Substitutions in a minibinder against a bacterial stress-response A/B barrel domain-containing protein

Target sequence: MINHGVVFTLKSDSVLSLEAFLTEALKLKKIDGLMDFQIVRETSPKNKFEFGLFMKFKNPKTYQYYNNHPDHVSFVQNIWIPNVEDFMEIDYEKIL

Starting minibinder sequence: DELIDLLDEFMRLLQKEIGKLLSKEELRELRKEMKEVIKELSPEIKKKIRENFKKLIEAAKAGDKKEFYKLLAEIMKTFAKKTKVLQEFYKSV

A model of the two together, with the target as the first chain:
Amino acid sequence: MINHGVVFTLKSDSVLSLEAFLTEALKLKKIDGLMDFQIVRETSPKNKFEFGLFMKFKNPKTYQYYNNHPDHVSFVQNIWIPNVEDFMEIDYEKIL
Amino acid sequence: DELIDLLDEFMRLLQKEIGKLLSKEELRELRKEMKEVIKELSPEIKKKIRENFKKLIEAAKAGDKKEFYKLLAEIMKTFAKKTKVLQEFYKSV
């Protein structure tokens, strides 16, 4: 099980409103092989990133399919780059 | 030549507009990769890239963010599968 997460903050002068951005992000859920899609808000005042997208993939093949999917590429080009100020990726697995 | 000057201005605008999405080292490497890709392109494709760089630079001067990001997406689409920096960036999202 591959766990992929991104935590991010929108630009203060982003092209899209928060609601519009999240609506576009939610469309990624439809990509085959993407499981447990979650859009989350940071609730700790200690962290600089305000939101997160979290998802799971059964294996490296389904993760690669997501990475190469036209809808993902379009999201990065047309939604992410214009509106995201800063982000951090975390890919992880259970240790215990 | 003019295309390399336009590439340098494009990279300056990238750093200004998305400089937290890519590090300075990644932007430097991306410039190197794009320059190598350009060397192998046909004259017709080079002409189209030159035109897109010019239009993007003009959109930036005009403060037209919608046009700027539209043109940026077209340029990124041209280089995305041919540069390791952009491939890794797309994977990080």

All the structures and binding outcomes described here come from computer prediction, and none has been measured.

Variant 1. Q: What does L21I do in the binder's first helix? A: It is predicted to diminish binding relative to the parent sequence, the best design so far, which here is the starting design. The binder's Leu21 lies against the target's Ile81, Val84 and Phe87, whereas isoleucine keeps only Phe87. Both side chains are hydrophobic and equal in size, but isoleucine branches closer to the backbone, so shape probably matters on this patch. The parent sequence stays.

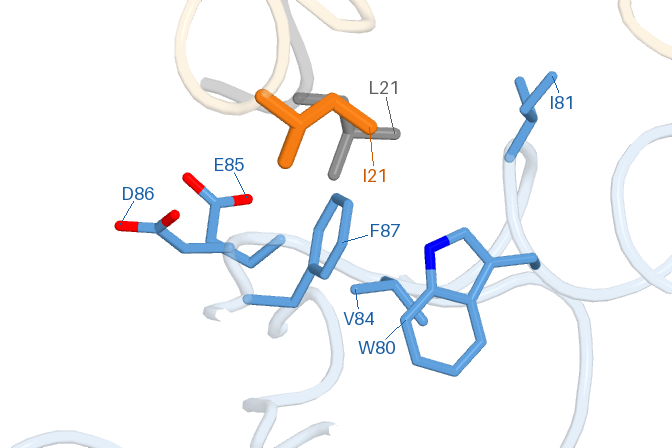
L21I near the target's Ile81, Val84 and Phe87, with the old side chain in gray, the new one in orange and target residues in blue. Only one of the repeated predictions is pictured each time, with dashes for its possible hydrogen bonds; the text goes by what most predictions agree on, which may be fewer bonds.

Variant 2. Q: How does the binder fare with I18L in its first helix and K91L in its fifth? A: It scores below the parent sequence, and neither substitution is kept. Ile18 only grazes the target's Lys11 and Ile81, while Leu18 rests more fully on Ile81. Leu91 meets the target's Asn67 as lysine does, though it offers that polar residue only hydrocarbon. Elsewhere, the binder's Val93 loses contact with the target's Phe87. These small shifts do not clearly explain the decline or show which substitution causes it.

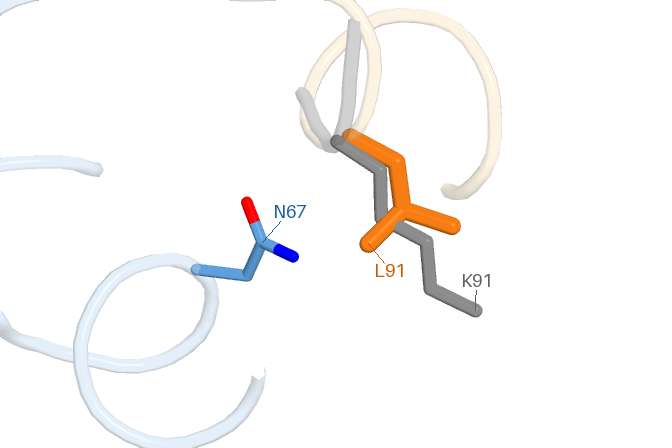
K91L beside the target's Asn67.

Variant 3. Q: What happens when I18F is paired with Y90D in the fifth helix? A: Computed binding goes down sharply, and the pair is dropped. In the parent sequence, Tyr90 covers the target's Val73, Val76 and Gln77 and hydrogen-bonds to Gln77. The variant has no reliable modelled placement, so its contacts are unknown. A short, charged aspartate seems a poor replacement for a ring lying on valines, but the bulkier Phe18 could also be responsible.

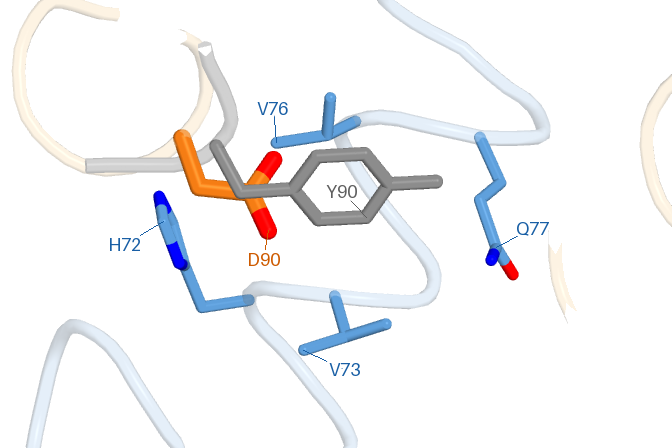
Y90D, with the variant laid onto the earlier design's pose, near the target's Val73, Val76 and Gln77.

Variant 4. Q: What follows from L72Y in the fourth helix together with V93P at the binder's C-terminus? A: This variant is expected to be a much weaker binder and is set aside. Leu72 only brushes the target's Ile81. Val93 is far more involved: its backbone hydrogen-bonds to the target's His4 and Tyr66, and its side chain nestles among Phe75, Val76, Trp80 and Phe87. Proline restricts the backbone and lacks an amide hydrogen, which might disturb this arrangement. However, the variant cannot be positioned with confidence, and the effect of Tyr72 cannot be separated out.

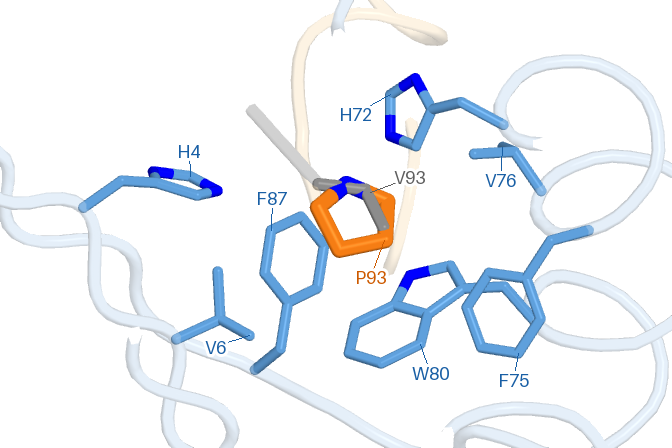
V93P among the target's His4, Phe75, Val76, Trp80 and Phe87.

Variant 5. Q: What is the effect of F89E alone, in the fifth helix? A: The variant ranks far lower than the parent sequence, which is retained. The binder's Phe89 sits on the target's Val76, Ile81 and Phe87, while glutamate makes no lasting contact with the target. The first helix also changes partners: Glu17 loses its backbone hydrogen bond to the target's Lys11, Lys20 moves its salt bridge from Glu85 to Asp86 and touches Phe87, and Ile18 settles on Ile81. The likely lesson is that this hydrophobic surface needs a nonpolar cover, which a carboxylate cannot supply.

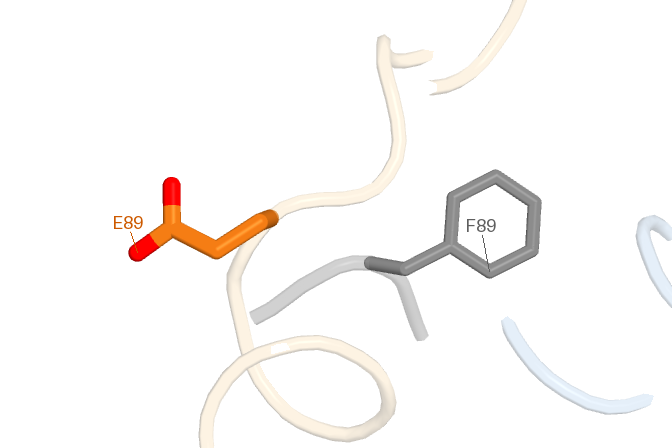
F89E, with the old binder laid onto the new pose and no target residue close enough to be drawn.

Variant 6. Q: How does L21E compare with the parent sequence? A: Computed binding goes down, so Leu21 remains. Like isoleucine at this position, glutamate touches the target's Phe87 but gives up Ile81 and Val84. It also brings a negative charge close to the target's Asp86. Among other shifts, the binder's Glu17 trades its backbone hydrogen bond to Lys11 for a salt bridge, and its Tyr69 moves from the target's Ile81 to Val15. Lost hydrophobic contact is a plausible cause, with charge repulsion perhaps adding to it.

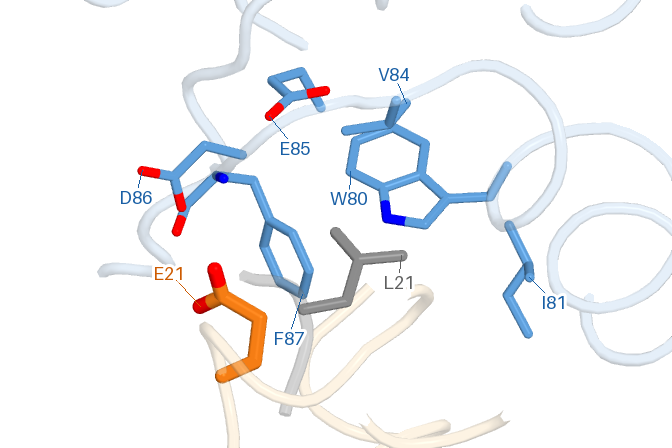
L21E near the target's Ile81, Val84, Asp86 and Phe87.

Variant 7. Q: Where does the combination of K65H, in the fourth helix, and V93Y stand? A: It scores far below the parent sequence and is not carried forward. The binder's Lys65 forms a salt bridge with the target's Asp13, which a shorter, mostly uncharged histidine is unlikely to reproduce. Tyrosine may also be too large for the site that holds Val93. Either could matter, and the model gives no dependable complex in which to check.

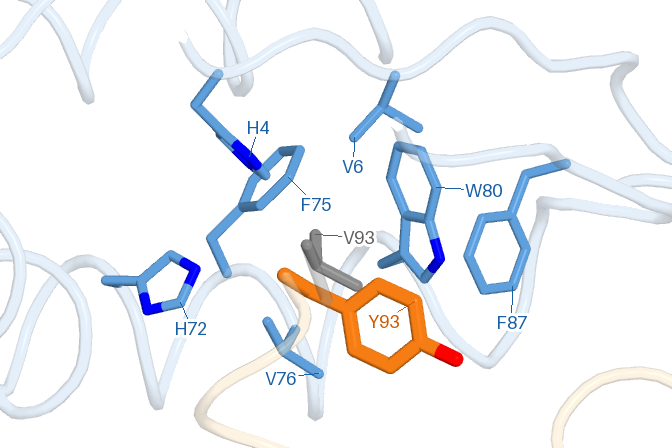
V93Y among the target's His4, Phe75, Val76, Trp80 and Phe87.

Variant 8. Q: What does M76F do in the fourth helix? A: It is predicted to boost binding, and this variant becomes the parent sequence. The binder's Met76 makes only glancing contact with the target's Gln77 and Ile81, whereas Phe76 rests against Ile81. A broad, rigid ring probably covers that hydrophobic side chain better than flexible methionine does. The binder's Leu21, Tyr69 and Phe89 also meet Ile81, so the ring extends an existing nonpolar cluster.

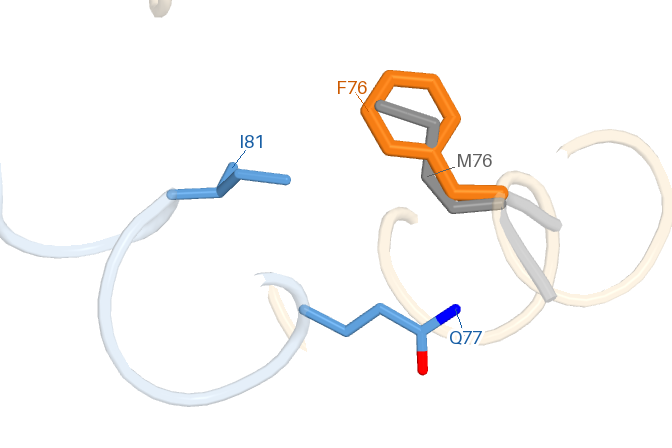
M76F beside the target's Gln77 and Ile81.

Variant 9. Q: What comes of placing Y69Q and L72Q together in the fourth helix? A: Computed binding goes down steeply, and both substitutions are discarded. Tyr69 spans the target's Ile81 and Pro82, but Gln69 reaches only Pro82. Position 72 skims Ile81 with either side chain. The binder's Lys20 also loses its packing and salt bridge with the target's Glu85, forming a hydrogen bond between their backbones instead. Making the surroundings of Ile81 more polar may be the cost, though the share of each glutamine is unknown.

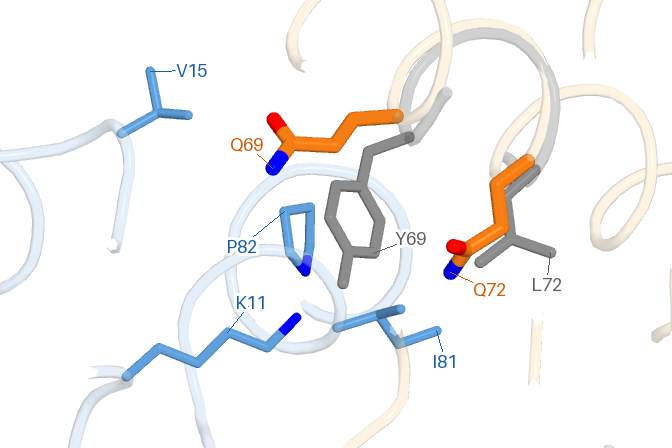
Y69Q and L72Q near the target's Lys11, Val15, Ile81 and Pro82.

Variant 10. Q: How does the first helix respond to K20Y? A: The variant is expected to be a weaker binder, so Lys20 stays. Tyrosine still lies along the target's Glu85 and Asp86, but it cannot form lysine's salt bridge to Glu85. The binder's Ala73 also loses touch with the target's Gln77. A positive side chain appears to suit this acidic stretch better than a neutral ring.

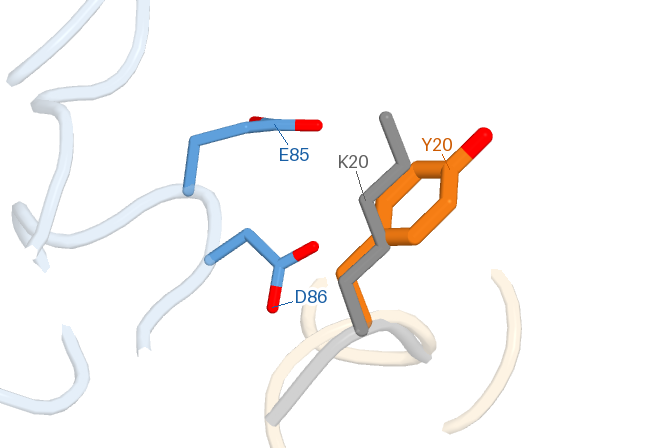
K20Y beside the target's Glu85 and Asp86.

Variant 11. Q: What is the result of I18A with Y69I? A: The pair ranks much lower and is left behind. Ala18 loses the slight contact that isoleucine has with the target's Ile81. Ile69, like Gln69 earlier, keeps Pro82 but no longer reaches Ile81. The target's Gln77 meanwhile touches the binder's Lys77 in place of Ala73. Hydrophobicity alone may not replace the reach of tyrosine, although shrinking Ile18 could also loosen the binder's own packing.

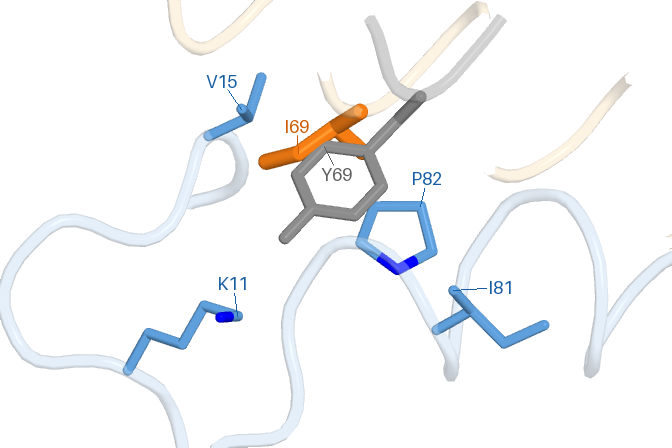
Y69I near the target's Lys11, Val15, Ile81 and Pro82.

Variant 12. Q: What happens with glutamine at both positions in L21Q and V93Q? A: The variant scores far below the parent sequence, which is kept. Gln21 hydrogen-bonds to the target's Trp80 and to the backbone of Ile81 and Val84. It still lies against Val84 and Phe87, but no longer packs against Ile81. Gln93 adds a backbone hydrogen bond to the target's His72 and loses contact with Phe75. The new hydrogen bonds presumably fail to repay the cost of taking polar amides out of water and placing them on nonpolar surfaces. Neither substitution can be blamed alone.

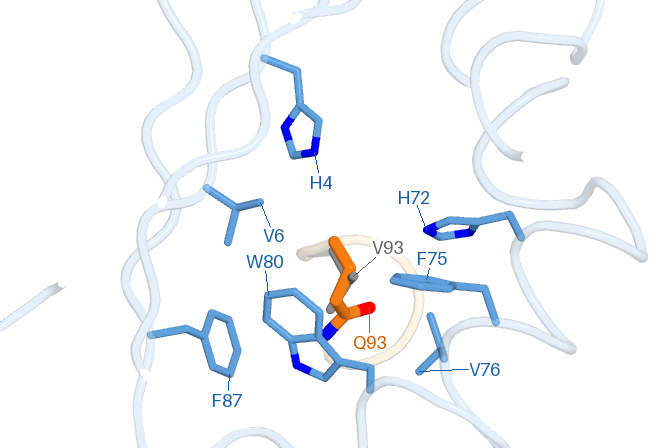
V93Q among the target's His4, His72, Phe75, Val76 and Trp80.

Variant 13. Q: How do Y90F and V93L fare together? A: They are predicted to diminish binding greatly, and neither is adopted. Without the hydroxyl, Phe90 has no hydrogen bond to the target's Gln77, and its ring exchanges Val73 for Ile81. Leu93 leaves the target's Phe75, picks up Phe87 and Glu89, and adds backbone hydrogen bonds to His72 and Glu89. The binder's Phe89 and Ser92 both lose the target's Phe87. These modest chemical changes seem to reseat the whole C-terminal end, though it is unclear which one drives the shift.

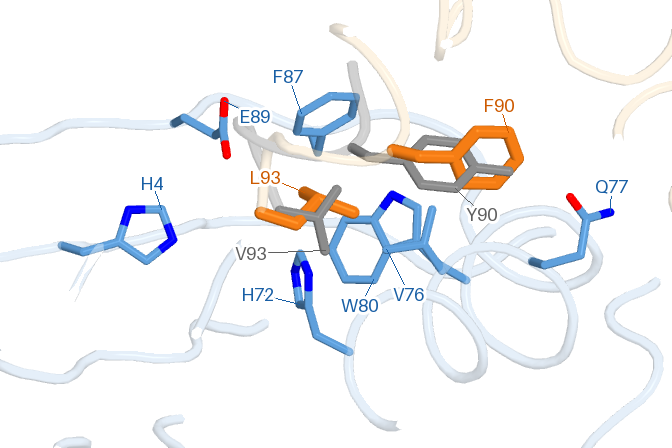
V93L and Y90F near the target's His72, Val76, Gln77, Trp80, Phe87 and Glu89.

Variant 14. Q: What do K77H and A80W do in the fourth helix? A: Computed binding goes up, and the variant takes over as the parent sequence. The binder's Lys77 has only marginal contact with the target's Gln77, while His77 lies against it and forms a hydrogen bond. Ala80 has no persistent partner, but the binder's new Trp80 reaches the target's Val73. A polar ring beside an amide and a large aromatic ring on a valine are both sensible matches. Since they arrive together, the gain belongs to the pair.

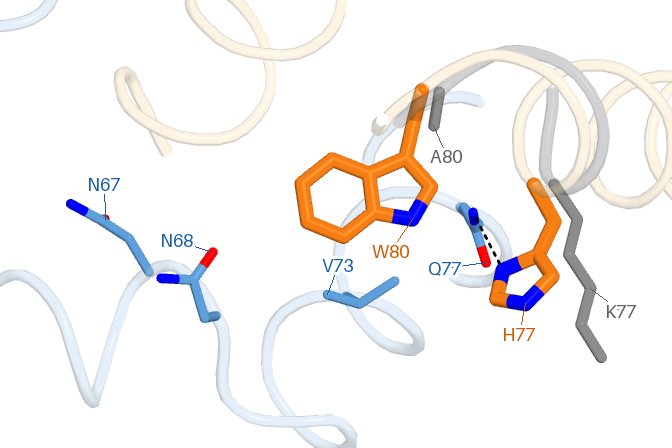
A80W and K77H near the target's Val73 and Gln77.

Variant 15. Q: What does V93I do by itself? A: It ranks about level with the parent sequence, so valine is retained. Ile93 preserves the backbone hydrogen bonds to the target's His4 and Tyr66 and the contacts with Phe75, Val76 and Trp80. It also reaches Phe87, with no evident benefit. Isoleucine shares valine's branching near the backbone, which may be why the site accepts it.

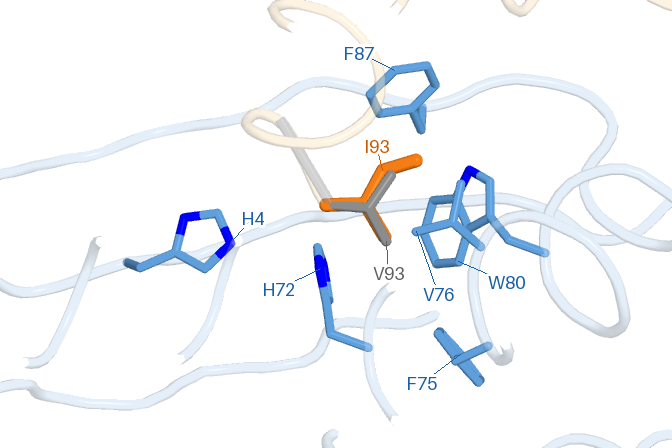
V93I among the target's His4, Phe75, Val76, Trp80 and Phe87.

Variant 16. Q: And if K20R accompanies V93I? A: Computed binding is essentially unchanged, and the parent sequence stands. Ile93 makes the same contacts as before. Arg20 lies along the target's Glu85 and Asp86 but lacks lysine's salt bridge. Because V93I is neutral alone, arginine also appears to cost little. Set beside K20Y, this suggests that positive charge near the acidic pair matters more than one particular salt bridge.

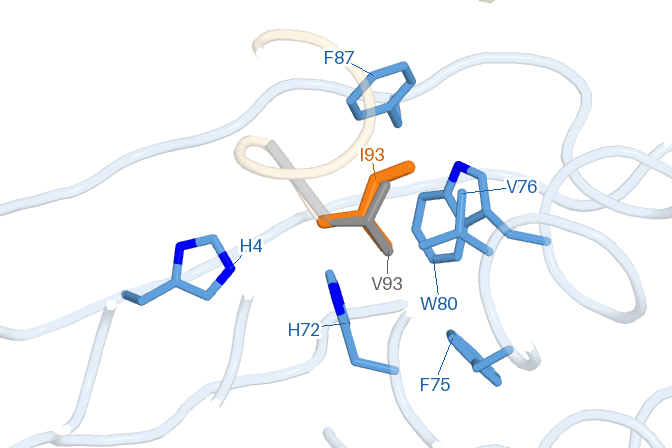
V93I, in the variant that also carries K20R, near the target's Phe75, Val76, Trp80 and Phe87.

Variant 17. Q: How does K65Y combine with V93Q? A: The result is expected to be a far weaker binder and is not kept. Tyrosine removes the charge with which Lys65 pairs with the target's Asp13, and glutamine brings a polar group to the hydrophobic site of Val93. No trustworthy binding arrangement emerges, so these explanations remain inferences, and either substitution could dominate.

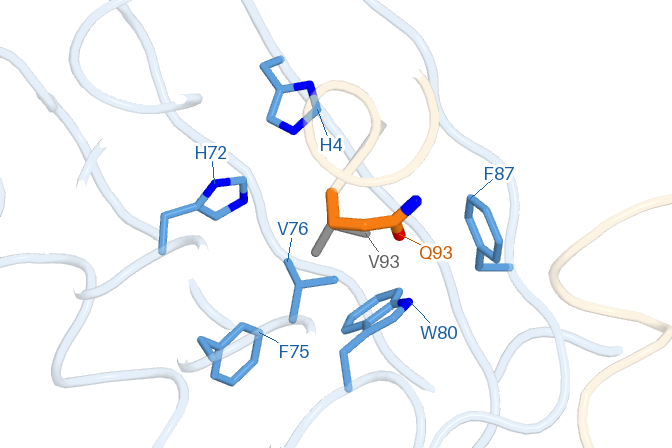
V93Q, in the variant that also carries K65Y, near the target's His4, Phe75, Val76 and Trp80.

The best design overall is variant 14, which carries M76F, K77H and A80W. It ranks far higher than the starting design, and its interface is predicted with confidence.

Final minibinder sequence: DELIDLLDEFMRLLQKEIGKLLSKEELRELRKEMKEVIKELSPEIKKKIRENFKKLIEAAKAGDKKEFYKLLAEIFHTFWKKTKVLQEFYKSV

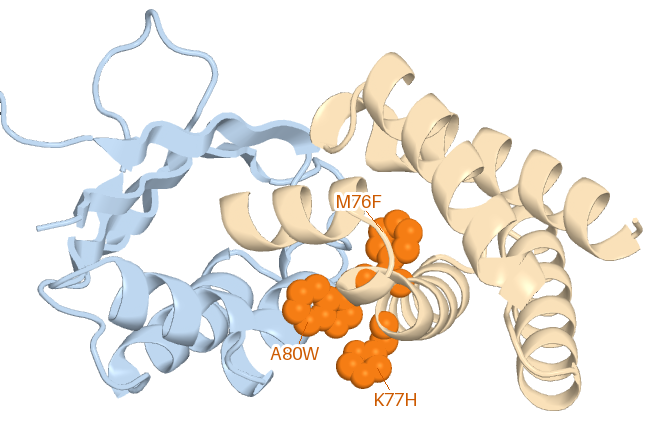
The whole final complex, with the target in pale blue, the binder in pale orange and the side chains that differ from the start as orange spheres.

The predictions favor a binder that covers the target's hydrophobic surface around Val76, Ile81, Val84 and Phe87 with well-fitted side chains: leucine at binder position 21 and phenylalanine at 76 and 89. They also support keeping tyrosine at 69, over the target's Ile81 and Pro82, and at 90, over Val73, Val76 and Gln77, although both are changed only alongside other positions. Histidine at 77 and tryptophan at 80 are favored as a pair, extending the interface along the target's Gln77 and Val73.

At binder position 93, the predictions favor valine or isoleucine, with the backbone bonded to the target's His4 and Tyr66. They prefer lysine or arginine at 20, beside the target's Glu85 and Asp86, and more tentatively lysine at 65, opposite Asp13. They count against acidic side chains at 21 and 89, isoleucine at 21, tyrosine at 20, and trading hydrophobic fit for extra hydrogen bonds. Proline, tyrosine, glutamine and leucine at 93 are also best avoided, with the caveat that each appears only with a second substitution.